Changing a nanobody against Hfq

The target is the RNA-binding protein Hfq from unclassified Acidobacteriota: MNEARPKNPNERPAEAVQDDFLNRLRREQTPVTVLLTDGSRLAGRVKSFDRFSILLESQGQEQLLFKHAIASIAPSPTKAT

The starting binder is a nanobody, numbered sequentially along its chain: QVQLQESGGGLVQAGGSLRLSCAASEHTSNFFFMGWFRQAPGKEREFVAAINRSGDSTYYADSVKGRFTISRDNAKRTQYLQMSSLKPEDTAVYYCAALGYFLNGLSERAAHYWGQGTQVTVSS

Every structure and every effect on binding here is a computer prediction, and none is measured.

Would Gly100Arg + Arg109Phe make the binder better? Probably not; it looks far worse. In the binder's CDR3 loop, Gly100 grazes the target strand at Ser72 to Ala74, and Arg109 hydrogen-bonds to the backbone of target Thr37 and Asp38. The variant has no reliable modelled placement. Arginine may crowd the strand, and a phenylalanine side chain cannot supply those hydrogen bonds.

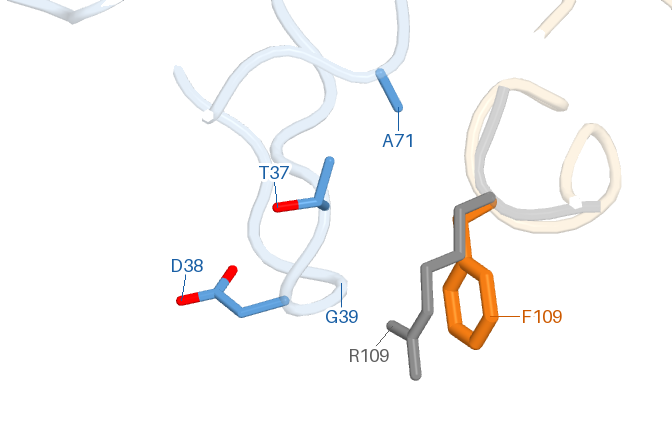
Arg109Phe is laid onto the earlier pose near target Thr37 and Asp38, with the old side chain gray, the new one orange and target residues blue. These views use one predicted model apiece and draw its polar contacts as dashes; the description keeps to bonds found in a majority of the models.

Is the Leu103Arg + Asn104Gln variant predicted to bind more strongly? No, it appears to bind far more weakly. In CDR3, Leu103 rests against target Lys67 and Ile73, while Asn104 hydrogen-bonds to the backbone of target Lys67, His68 and Ile70, at a helix end. No dependable complex emerges. Arginine may be repelled by Lys67, and glutamine's longer side chain may misplace the amide.

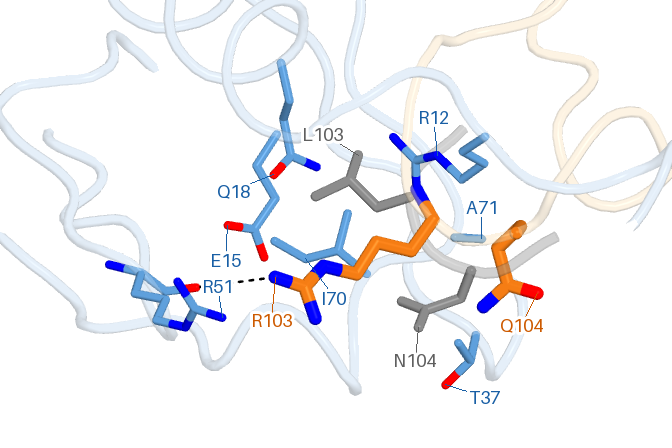
Leu103Arg + Asn104Gln is shown with target Arg12, Gln18 and Ile70.

Is Gly100Arg + Leu103Phe expected to bind worse than the best design so far? Yes, far worse. Binder Gly100 lies beside the target strand, and Leu103 pairs its backbone with target Ala71. The new contacts are uncertain, but extra bulk at either position could push CDR3 off that strand.

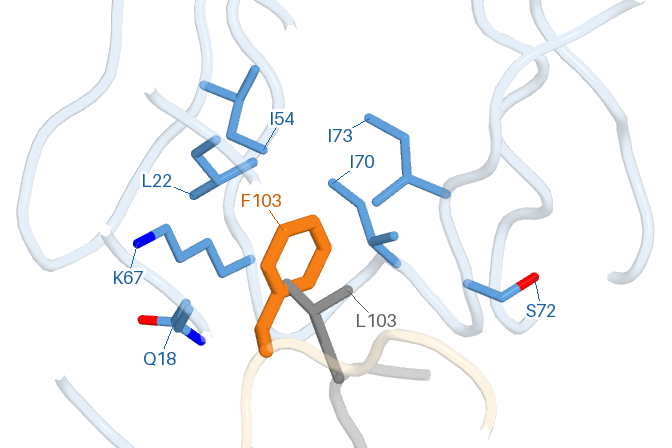
Leu103Phe is shown with target Gln18, Lys67 and Ile73.

For binding, is Gly100Leu + Leu103Glu an upgrade or a downgrade? A large predicted downgrade. The model cannot settle on a bound arrangement. Leucine may not fit where binder Gly100 skims the strand, and glutamate brings a charge where Leu103 meets nonpolar target Ile73.

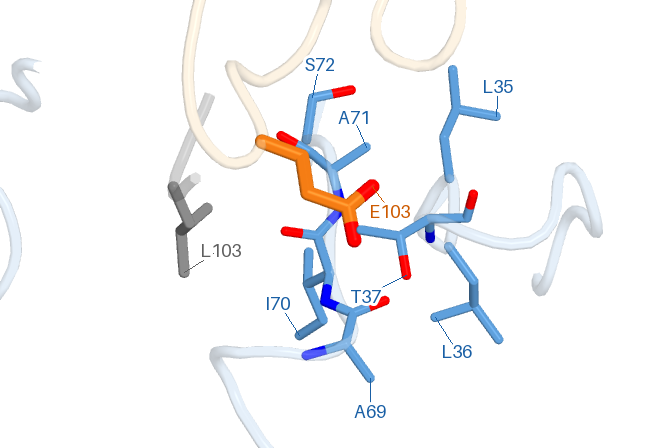
Leu103Glu is laid onto the earlier pose with target Ile70, Ala71 and Ser72.

Would Tyr101His + Asn104Lys + Tyr113Phe improve the binder? Probably not; it looks much worse. In CDR3, Tyr101 lies against target Pro13, Gln18 and Phe21, Asn104 holds the helix end, and Tyr113 touches target Pro77. The variant cannot be placed with confidence. Histidine offers less nonpolar surface, and lysine is unlikely to reproduce asparagine's hydrogen bonds.

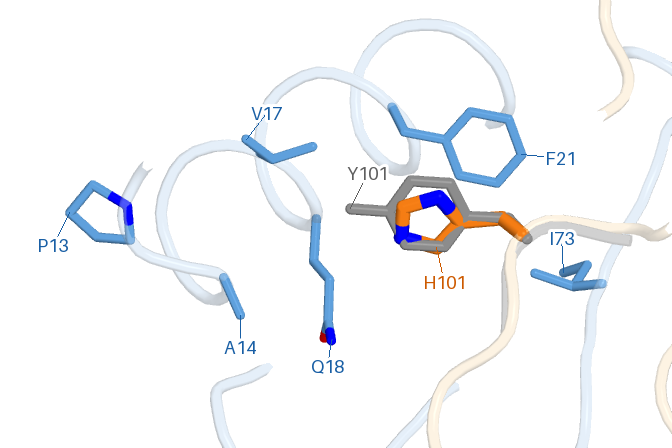
Tyr101His is shown with target Pro13, Gln18 and Phe21.

Is Gly100Lys + Tyr101Phe + Gly105Glu predicted to strengthen binding? No, binding appears far weaker. Phenylalanine lacks the hydroxyl that links binder Tyr101 to the backbone of target Gln18. Long charged side chains also replace Gly100, beside the strand, and Gly105, which brushes target Pro9 and Asn10. They may distort CDR3, though there is no trustworthy structure to show it.

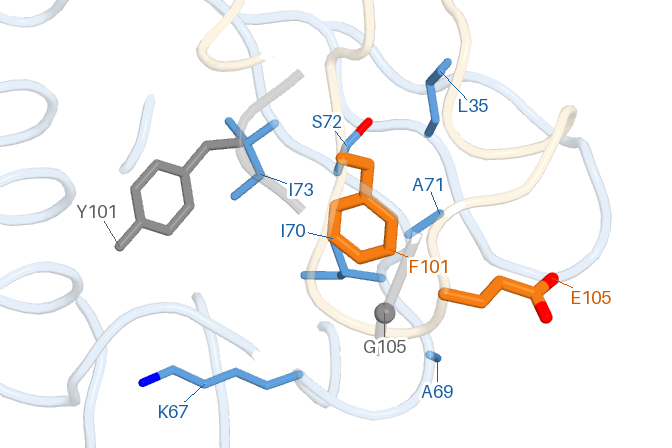
Tyr101Phe + Gly105Glu is laid onto the earlier pose with target Lys67, Ala71 and Ile73.

Is Asn30Gly + Tyr101Leu + Tyr113Phe worse at binding than the best design so far? No, it is predicted to be far better, and all three changes carry forward. Binder Leu101 gives up tyrosine's hydrogen bond to target Gln18 but keeps the contacts with Pro13, Gln18 and Phe21 and the backbone pairing with Ile73. It also nestles against target Leu22 and Ile73, suggesting that a branched nonpolar side chain suits this patch between helix and strand.

Binder Phe113 still touches target Pro77, and position 30 in CDR1 makes no lasting contact before or after. Elsewhere, binder Phe32, Phe33 and Thr58 gain contacts with target Val17, Pro13 and Lys7 respectively, while binder Leu103 leaves Ile73. Leu101 is a plausible contributor, but its effect is not isolated.

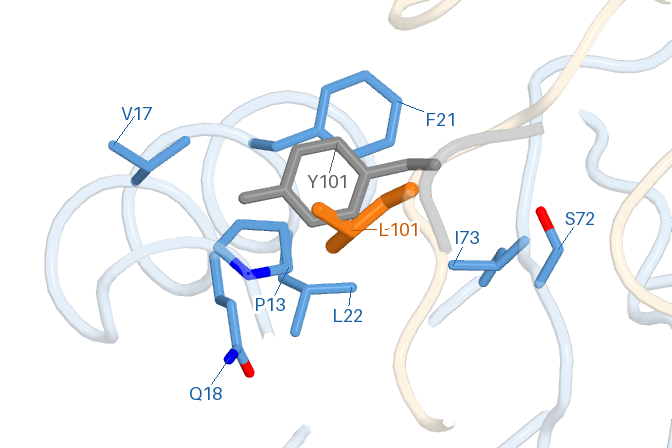
Tyr101Leu is shown with target Phe21, Leu22 and Ile73.

Is Thr28Leu + Phe32Tyr an upgrade or a downgrade for binding? A predicted upgrade, and both CDR1 changes are kept. Neither residue at position 28 holds a target contact here, and Tyr32 lies against target Val17 and Phe21 just as phenylalanine does. Binder Phe31 gains target Pro75, while binder Thr58 and Tyr59 release target Lys7, and binder Gly100 loses a hydrogen bond to target Ser72. These contacts do not clearly explain the gain.

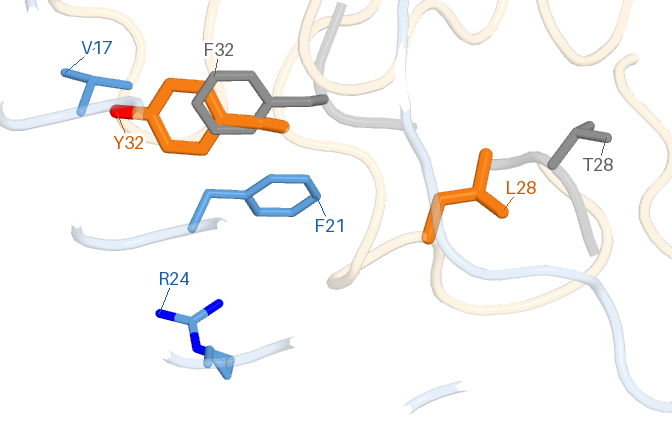
Thr28Leu + Phe32Tyr is shown with target Val17, Phe21 and Arg24.

Would Asn104Ile + Arg109Lys make a better binder? Probably not; it looks far worse. Binder Ile104 touches target Thr37 and Ala71 but loses asparagine's hydrogen bonds to Arg12 and the backbone of Lys67, His68 and Ile70. Binder Lys109 keeps the hydrogen bond to Thr37 without arginine's packing, and binder Leu103 loses its bond to Arg12. The helix end probably needs a polar partner, though either change could contribute.

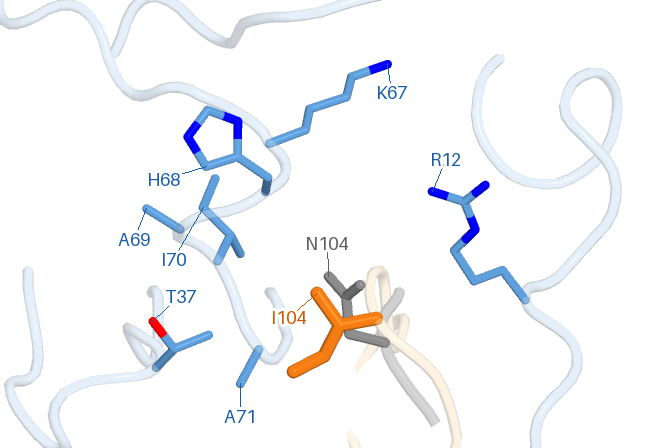
Asn104Ile is shown with target Thr37, Lys67, His68 and Ile70.

Is Phe33Gly + Arg53Gly + Leu103Glu predicted to bind more tightly? No, it appears much weaker. Binder Phe33 touches target Pro13, Arg53 in CDR2 sits near the like-charged target Arg24, and Leu103 now lies against target Gln18 and Ile70. No convincing complex forms. Burying glutamate, or loosening the loops with glycines, may outweigh any relief from repulsion.

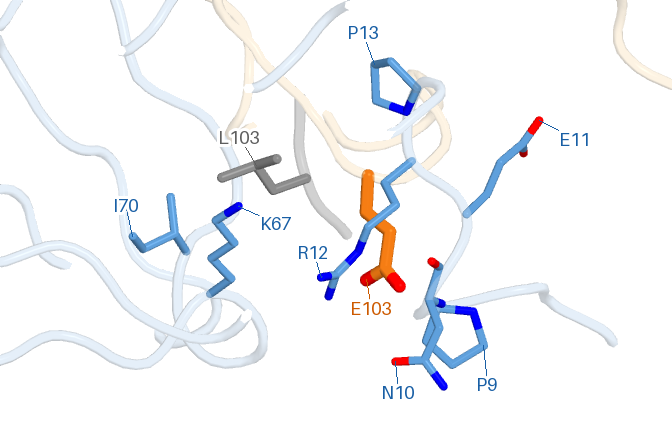
Leu103Glu is laid onto the earlier pose with target Arg12, Lys67 and Ile70.

Does Phe33Ala + Ala110Thr bind worse than the best design so far? No, it is predicted to bind better, and both changes stay. In CDR3, Thr110 keeps alanine's backbone hydrogen bond to target Ser72 and adds packing against Ala71 and Ser72, perhaps filling spare room along the strand. Binder Ala33 no longer reaches target Pro13, but binder Tyr32 takes up that contact. Binder Thr58 and Tyr59 regain target Lys7, while Asn104 and Arg109 stop pressing against target Thr37. Either change could account for the gain.

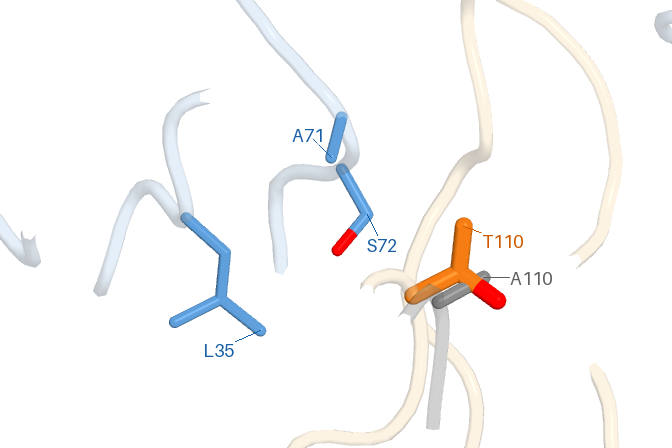
Ala110Thr is shown with target Leu35, Ala71 and Ser72.

Is Leu101Tyr + Leu103Ser + Asn104Ser an upgrade or a downgrade? A steep downgrade in predicted binding. The variant's position is unresolved. Restoring tyrosine may forfeit the contact with target Leu22, while the serines are probably too short to replace Leu103 against target Gln18, Lys67 and Ile70, or Asn104 at the helix end.

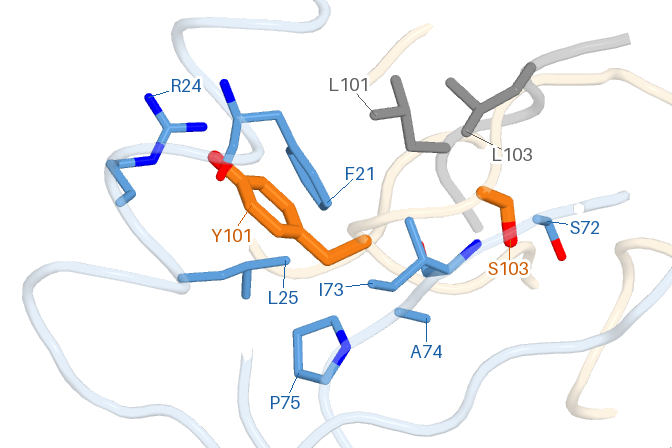
Leu101Tyr + Leu103Ser is laid onto the earlier pose with target Phe21, Ser72 and Ile73.

Would Tyr59Asp + Leu106Trp make the binder better? Probably not; it looks far worse. Tyr59 in CDR2 leans on target Lys7, and Leu106 in CDR3 meets target Pro9 through both packing and a backbone hydrogen bond. Aspartate could in principle pair with lysine, yet no reliable complex appears. Losing the ring or adding tryptophan's bulk may unsettle this target loop.

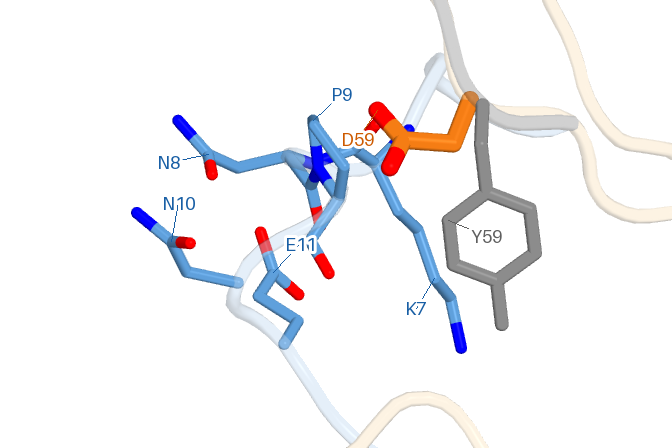
Tyr59Asp is laid onto the earlier pose with target Lys7, Asn8 and Pro9.

Is Phe31Leu + Ala111Ser predicted to bind more strongly? No, it appears to bind far more weakly. Phe31 in CDR1 covers target Ala74 and Pro75, while Ala111 in CDR3 only grazes target Leu35. The new arrangement is uncertain. A flat ring may suit the proline better than leucine does, but the contacts do not explain so large a drop.

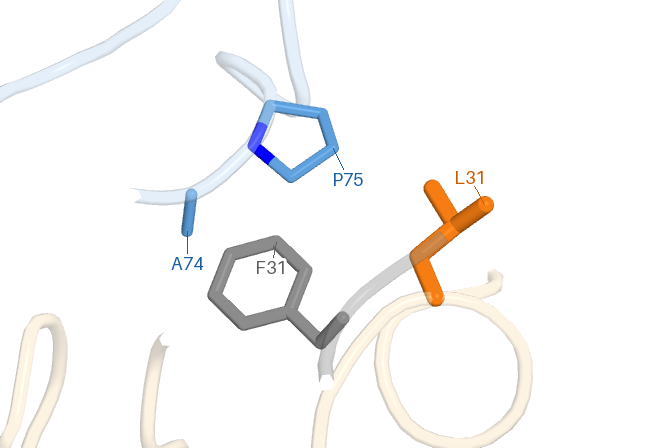
Phe31Leu is shown with target Ala74 and Pro75.

Is Leu28Val + Ser57Gly + Tyr59Leu expected to bind worse than the best design so far? Yes, much worse. Binder Leu28 by now reaches target Pro77, and Ser57 and Tyr59 in CDR2 both touch target Lys7. Each replacement is smaller and may fall short of its partner, although the model gives no firm placement to confirm this.

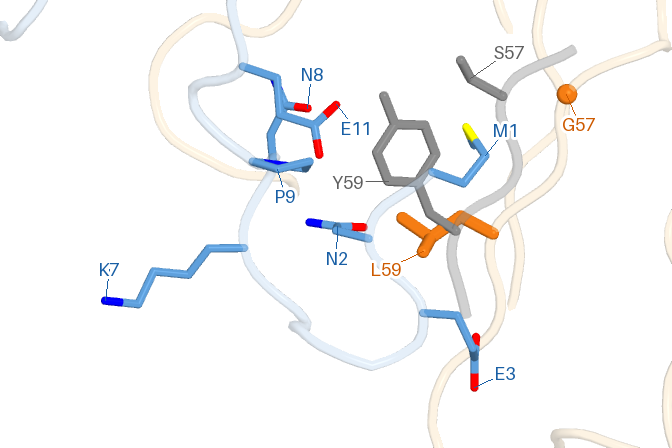
Ser57Gly + Tyr59Leu is shown with target Lys7, Asn8 and Pro9.

For binding, is Phe31Met + Gly105Ser an upgrade or a downgrade? A large predicted downgrade. Binder Met31 keeps target Pro75 but loses Ala74, and Ser105 lacks glycine's light contact with target Pro9 to Arg12. The binder shifts: its Tyr32 moves from target Pro13 and Phe21 to Ala74 and Pro75, and its Thr58 releases target Lys7. Either the lost ring or a less flexible CDR3 could be responsible.

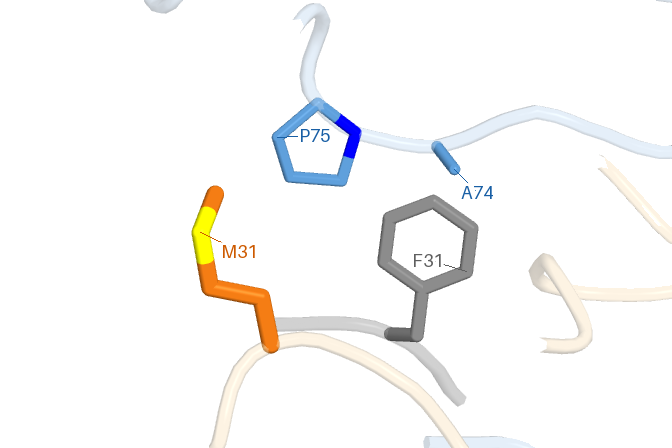
Phe31Met is shown with target Ala74 and Pro75.

The best design overall carries Thr28Leu + Asn30Gly + Phe32Tyr + Phe33Ala + Tyr101Leu + Ala110Thr + Tyr113Phe. It has a confidently modelled interface and is predicted to bind far better than the start.

Its sequence is: QVQLQESGGGLVQAGGSLRLSCAASEHLSGFYAMGWFRQAPGKEREFVAAINRSGDSTYYADSVKGRFTISRDNAKRTQYLQMSSLKPEDTAVYYCAALGLFLNGLSERTAHFWGQGTQVTVSS

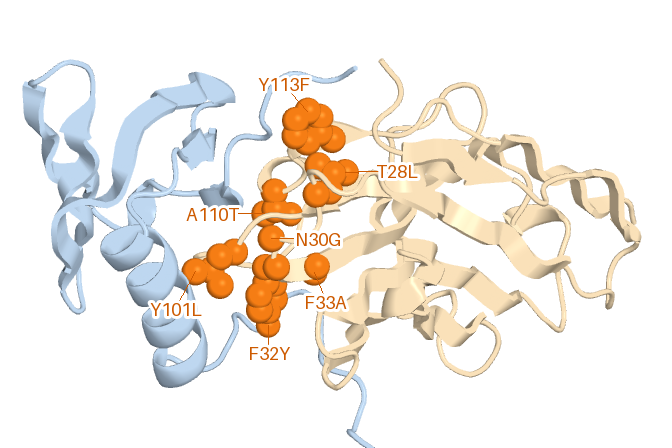
The final complex shows the target in pale blue and the binder in pale orange, with side chains that differ from the start as orange spheres.

The predictions favor a CDR3 whose backbone pairs with the target strand at Ala71 and Ile73. They favor leucine at binder position 101 against target Phe21, Leu22 and Ile73, leucine at 103 against target Gln18, Lys67 and Ile70, and the short amide of Asn104 at the helix end. Binder Thr110 and His112 extend the contact along the strand, and Arg109 reaches the backbone of target Thr37. Around this core, the favored binder has aromatic rings at 31, 32 and 59, facing target Pro75, Phe21 and Lys7 respectively.

The predictions disfavor designs that replace binder Gly100 or Gly105, put a charged, polar or aromatic residue at 103, exchange Asn104, or remove the rings at 31 or 59. Because every design combines changes, each preference for a single position remains an inference.